# A two-helix minibinder against a TipAS domain

The target, a TipAS antibiotic-recognition domain-containing protein from the Terrabacteria group: MEQQIELLTLKKERLESLINFAESIREMEINNMEFTAFDKKKIDNYKKQAKAFWGDTEAFKEFQEKTRNISEVSIINQQLMMIFAAFGKIKSDNYDSKEAQTLVKKLQDFITNHFYHCSNDILLSLGKMYMDDSDFTQNIDGFAGEGTALFVNKAIECYCQ

The 63-residue starting binder: SSTEELIAPLAFMLDFALEVIEEAEESDDDEESEEERENGEIMFRSTLRALSRALREEIRRSL

The predicted pose of the binder on its target:
Amino acid sequence: MEQQIELLTLKKERLESLINFAESIREMEINNMEFTAFDKKKIDNYKKQAKAFWGDTEAFKEFQEKTRNISEVSIINQQLMMIFAAFGKIKSDNYDSKEAQTLVKKLQDFITNHFYHCSNDILLSLGKMYMDDSDFTQNIDGFAGEGTALFVNKAIECYCQ
Amino acid sequence: SSTEELIAPLAFMLDFALEVIEEAEESDDDEESEEERENGEIMFRSTLRALSRALREEIRRSL
């Protein structure tokens, strides 16, 4: 009986944390149309709930240590977009080529070095996100050339299989 | 679960997008800084939608 009560308590705490985090995300969705002035209270609440939900993980601590100052954030973002530009230069080739597969490894290593451990499962999901969200697709393709996001997703699918 | 595995990476990407936007707001108003802001805003909106979708799926699995 004591073990079952402890398991239920952990499940309850997990659900409460999940609900609070989801609510913070929903509040930010409501405010995303007010781009010129982010509501600082809602951003602060999101950060609080994210820390409560993920803050004890090694991945969260590692992420915070890797992105420390403003000039590094801009450089990292530019380097990420340059990887997509490199995909764009070869997108007329086969996505299973040695060059394409080397670029997928470069992307995975870049994410791991700067953000979090990027497993193949996470990489697969990121590749699908680049295609499923039209704004993300348009940002990549606008910078790196039309069809680049599709090529990246196909190359990732090949790499992870 | 694979949905739960996405929530942390998406939350980290959302935090990164906010940092890009904040950095662009504190920088000089030039074409490079404005392009970084636009990139950060697109990343923020797209990641927020993906995170919301992943959270709704995780909540459904928890029911």

Binder helix 1 runs past the target's aromatic W54, F60, F63, F115 and Y116 toward I70 and V73. Helix 2 returns past target D133 and D135 to a hydrophobic stretch around F21 and I25. All structures and effects on binding here are computational predictions, not measurements.

## The aromatic patch and its neighbours

A8F/E23A appears inconsequential for predicted binding. The phenylalanine extends position 8's reach from target W54 to A59 and F60, while alanine keeps the glutamate's contact with target I70. The extra packing brings no net benefit, and the start remains the working design.

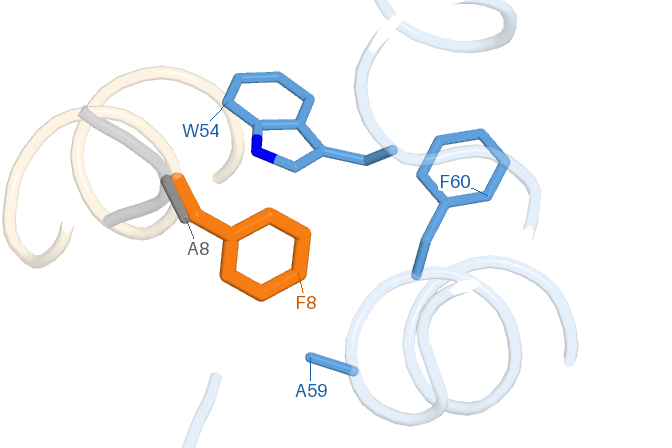
A8F beside target W54, A59 and F60, with the old side chain gray, the new one orange and target residues blue. Each close-up shows one of several predicted models, with close polar atoms joined by dashes; only those that persist from model to model count as bonds in the text.

Predicted binding improves after F12V/E23V, which becomes the working design. Valine 12 gives up target A59 and F60, keeps F63 and Y116, and adds F115. Valine 23 adds target V73 to I70. A better fit among the rings or a less polar edge could each be responsible.

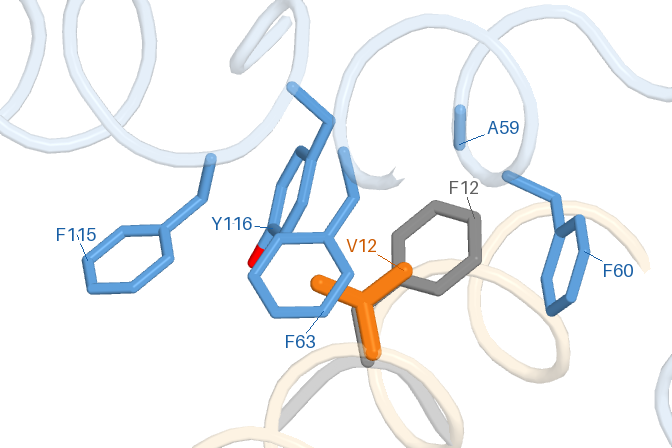
F12V with target A59, F60, F63, F115 and Y116.

The L18F/L48E variant's predicted affinity falls far below the working design's, with no reliable pose. Leucine 18 had lain against target F38 and I43, and leucine 48 against I25, M28 and E29. The ring may crowd its site, and the glutamate would bring charge to a largely greasy patch.

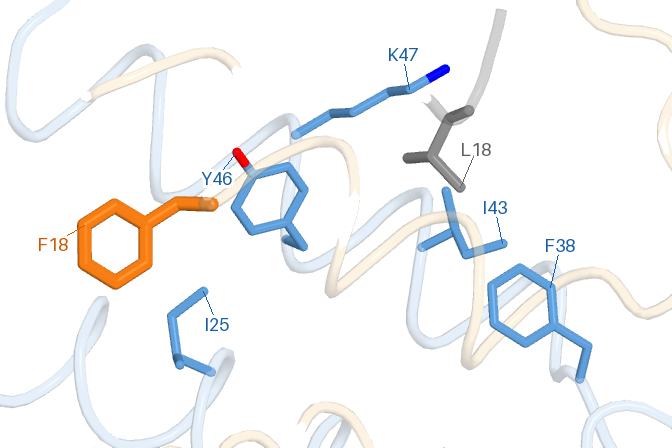
L18F, overlaid on the earlier pose, with target F38, I43, Y46 and K47.

V12F/S46G looks detrimental in the model. The restored ring regains target A59 and F60 but loses F115, while position 46 only grazes target F136 as either residue. This hints that valine suits position 12 better, though the glycine confounds the comparison.

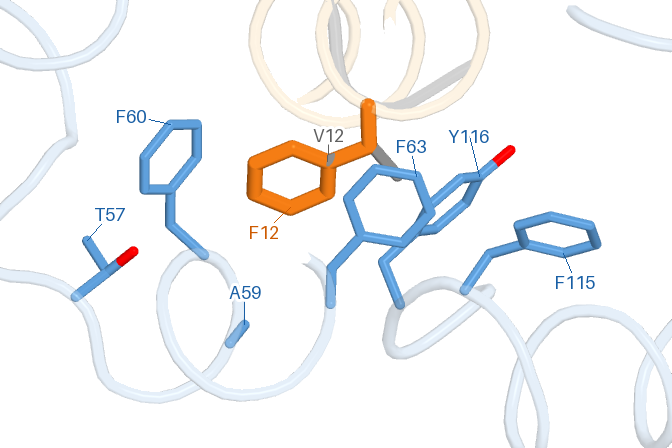
V12F against target A59, F60, F63, F115 and Y116.

## Along helix 1 and across to helix 2

After L6Q/I7V, computed binding remains comparable, and the working design stays. Glutamine 6 only brushes target S125, where leucine packed, and valine 7 still meets target W54. These positions seem to tolerate modest changes.

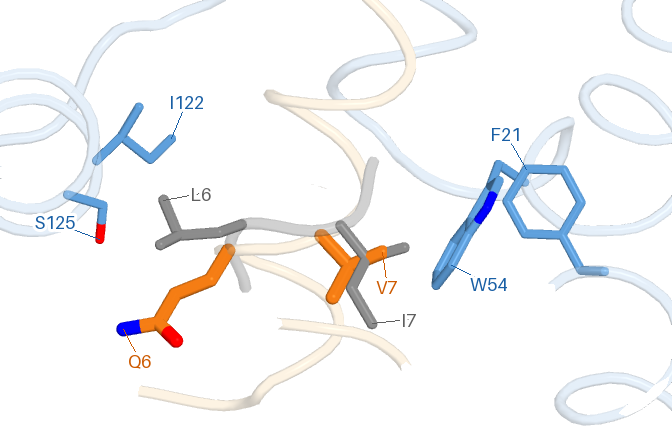
L6Q and I7V near target W54, I122 and S125.

With F16E/E22P, modelled affinity drops steeply and no dependable pose emerges. Binder F16 had nestled among target F63, V73, I76, N77 and F115, a costly place to bury a carboxylate. Binder E22 only skimmed target K47, but proline there could distort the helix.

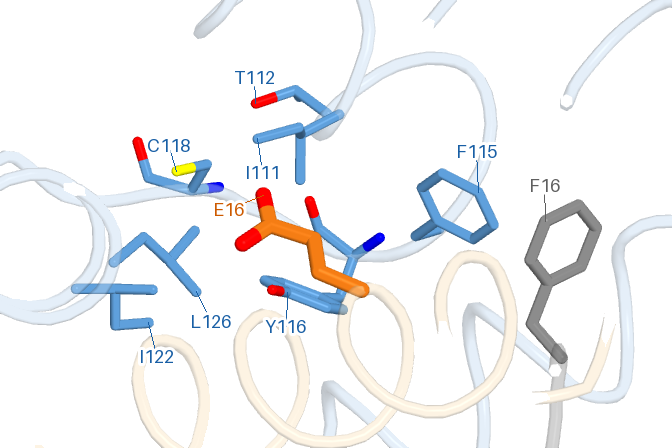
F16E, superposed on the earlier pose, with target F115, Y116, I122 and L126.

V12H/S46G is predicted to hurt binding. Histidine keeps target F63 and Y116 but misses F115, and glycine 46 remains marginal. Binder F16 also loses target F63, so a bulkier, more polar residue at 12 may disturb nearby packing.

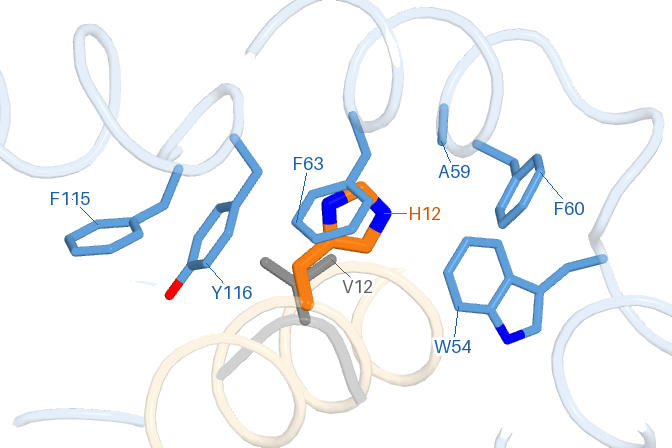
V12H among target F60, F63, F115 and Y116.

Binding is expected to strengthen after V23A/S46G, and both substitutions carry forward. Alanine loosens the packing on target I70 and V73, and glycine sits as lightly near D135 and F136 as serine did, so these contacts do not explain the gain. Since glycine is acceptable here, the earlier losses with S46G more likely came from position 12.

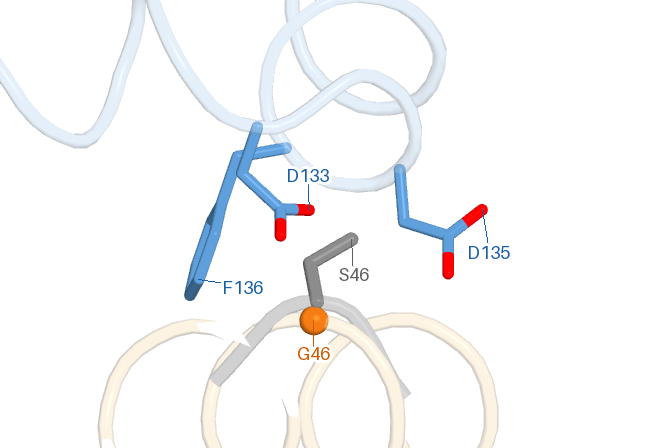
S46G near target D133, D135 and F136.

The P9K/F16M variant's predicted affinity is far lower than the working design's. Lysine retains proline's contacts with target Y116 and I122, adding A59 and a hydrogen bond to the H117 backbone. Methionine keeps the ring's partners except target N77. The contacts hardly account for so large a fall, though a flexible chain may fill the pocket less well.

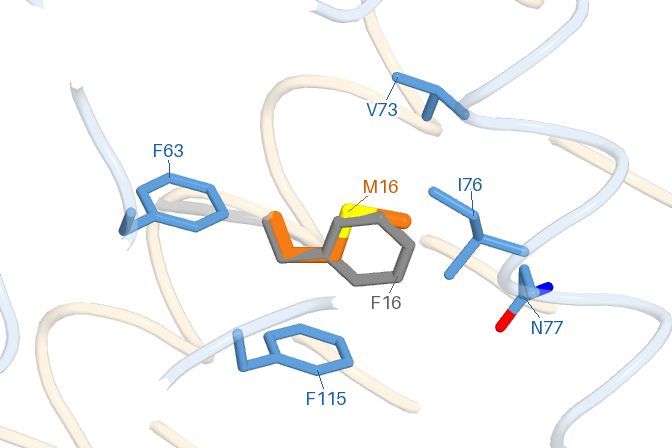
F16M with target F63, V73, I76, N77 and F115.

## The middle of helix 1 and its surroundings

L18I/E36M appears unfavorable in the prediction. Isoleucine keeps target I43, Y46 and K47 but no longer reaches F38. Methionine 36 touches target V73 and S74 but cannot keep the glutamate's hydrogen bond to S74. Either loss could matter.

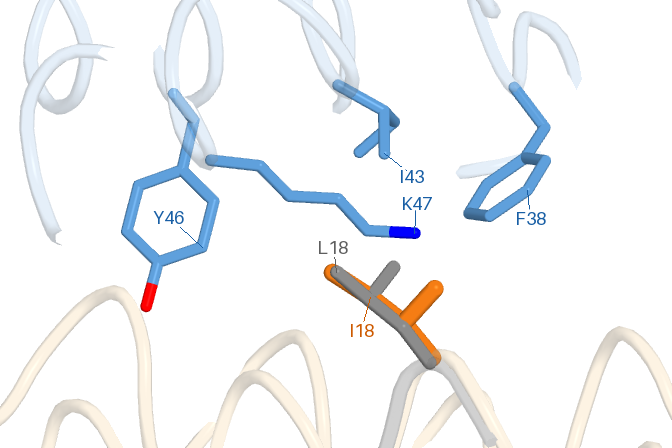
L18I beside target F38, I43, Y46 and K47.

Modelled binding deteriorates after V12F/E19D. Once again a ring at 12 misses target F115. The shorter aspartate keeps target V73 but loses F63 and the salt bridge to R68, so both substitutions are suspect.

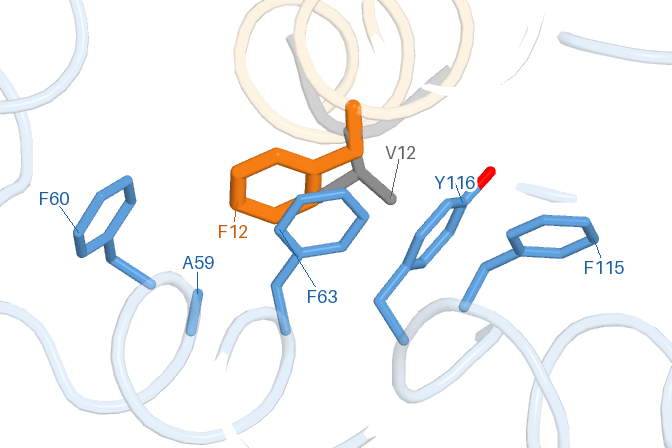
V12F with target A59, F60, F63, F115 and Y116.

Predicted affinity rises with A8F/E19L, giving a new working design. Phenylalanine 8 trades target T57 for W54, A59, F60 and Y116, while leucine gives up the R68 salt bridge and F63 to lie on target T67, I70 and V73. A8F brought no net gain earlier, so the leucine may be responsible, or the ring may need the room that valine 12 now leaves.

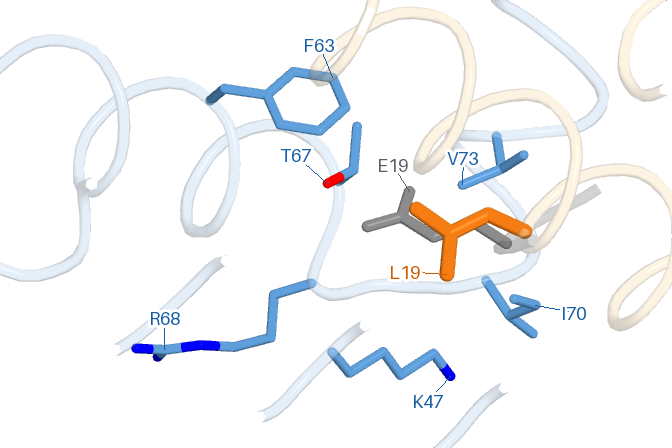
E19L near target F63, T67, R68, I70 and V73.

P9E/V12I/E22R/N39G looks severely damaging to computed binding, and the model finds no convincing pose. Glycine removes the side chain that hydrogen-bonded to target N77 and N139, and glutamate puts charge by Y116 and I122. Isoleucine adds bulk beside target F63, and arginine replaces a contact with I70. No single culprit can be named.

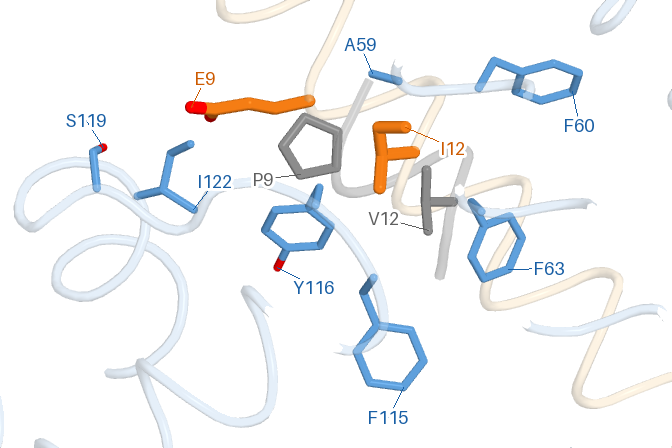
V12I and P9E, laid onto the earlier pose, with target F63, F115, Y116 and I122.

Predicted binding collapses after L6G/D15T/R49H/E58K, again without a trustworthy pose. Binder D15 had hydrogen-bonded to target Y46, and R49 had formed salt bridges with target D133 and D135. Losing these plausibly matters more than altering the peripheral contacts of positions 6 and 58 with target S125 and L18.

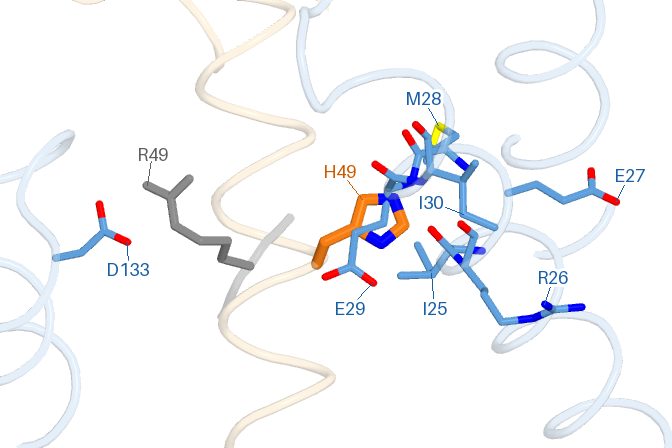
R49H, placed on the earlier pose, with target M28, E29, I30 and D133.

The L10E/D15K/F16V/L19N variant's expected affinity sinks far below the working design's, and its pose is unresolved. It adds charge near target M129, reverses the charge facing Y46, shrinks the residue in the F63 pocket and turns the contact with I70 and V73 polar. Any of these could contribute.

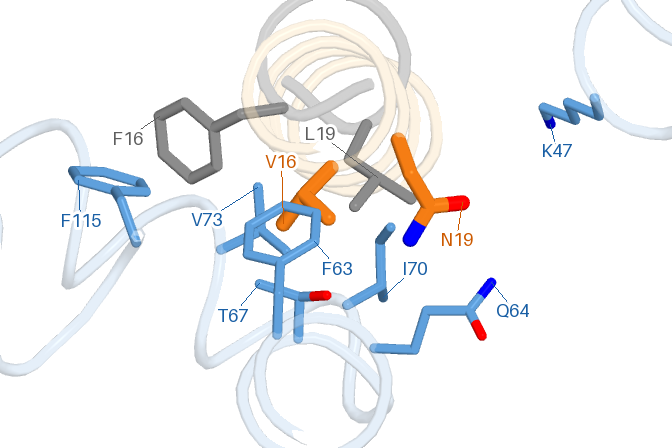
F16V and L19N, overlaid on the earlier pose, with target F63, T67, I70, V73 and F115.

## Helix 2 and the ends of helix 1

P9A/I42A appears beneficial to modelled binding and is kept. Both alanines preserve the old contacts, position 9 with target Y116 and I122, and position 42 with D135 and N139. Binder E35 and M43 now reach target F143 and F136. Less bulk may let helix 2 settle closer, and removing proline may regularize helix 1.

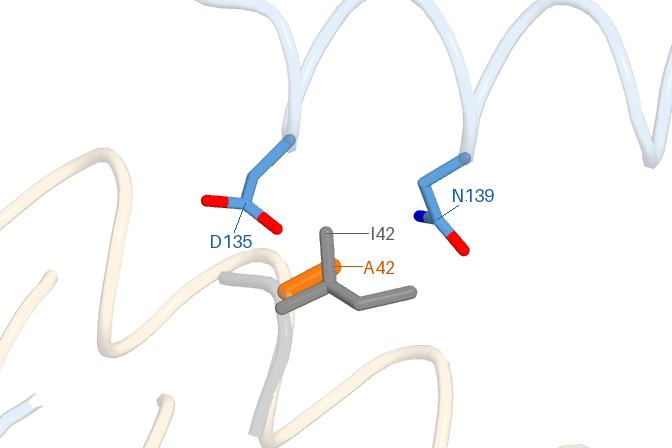
I42A beside target D135 and N139.

Computed binding weakens after E36M/G46D. As before, methionine forfeits the hydrogen bond to target S74. Where glycine made only light contact, aspartate hydrogen-bonds to target N139 but presses its charge close to D135, which probably repels it.

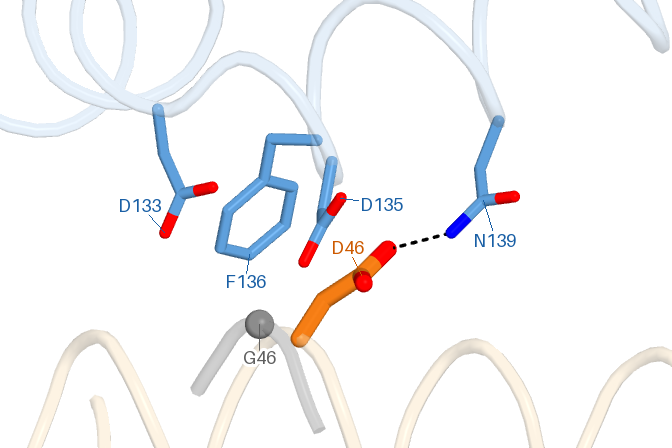
G46D among target D133, D135, F136 and N139.

The S2F/A11T/M13D/N39Q variant is predicted to bind more tightly, and it becomes the working design. Phenylalanine gives position 2 its first steady contacts, on target D121 and I122. Threonine keeps the backbone hydrogen bond to target Y46, packs against F21 and W54, and hydrogen-bonds to W54. Aspartate trades packing on target F115 for a hydrogen bond to Y116, and glutamine adds one to N77. The credit cannot be divided.

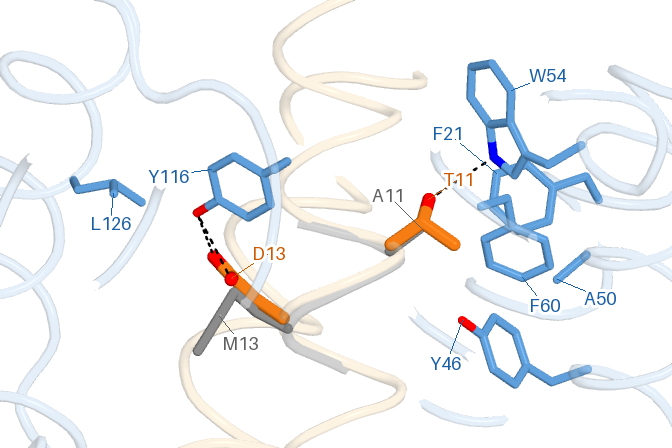
A11T and M13D with target F21, Y46, W54 and Y116.

V20P/E26P is predicted to be strongly detrimental. Valine had rested on target N77 and glutamate had grazed I70, but neither proline holds a contact. Binder L19 and E22 also lose target T67 and I70, consistent with distortion of the end of helix 1.

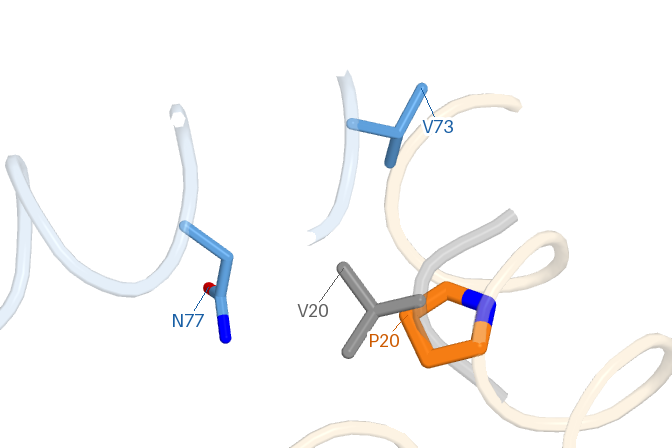
V20P near target V73 and N77.

## The whole interface

The best design carries S2F/A8F/P9A/A11T/F12V/M13D/E19L/E23A/N39Q/I42A/S46G. It has a confidently modelled interface and is predicted to bind far better than the start.

Its sequence: SFTEELIFALTVDLDFALLVIEAAEESDDDEESEEEREQGEAMFRGTLRALSRALREEIRRSL

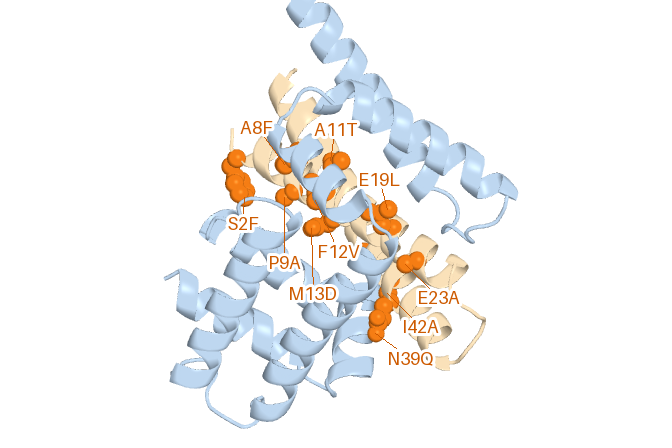
The final complex, with the target pale blue, the binder pale orange and side chains that differ from the start as orange spheres.

The predictions favor a hydrophobic helix 1 face sized to the target's aromatics: phenylalanine at binder positions 8 and 16, compact valine at 12, and leucine at 18 and 19. Around it they favor hydrogen-bond partners, with binder T11, D13, D15, E36 and Q39 meeting target W54, Y116, Y46, S74 and N77, respectively. Small residues suit positions 9, 23, 42 and 46. On helix 2, the favored designs keep R49 against target D133 and D135, and L48, L51 and L55 on the patch around target I25.

The predictions disfavor rings at 12, charge at 16 or 48, an acid at 46, methionine at 36 and prolines late in helix 1. Because substitutions always came in groups, each preference is an inference, best supported where it recurs, as at positions 12 and 16.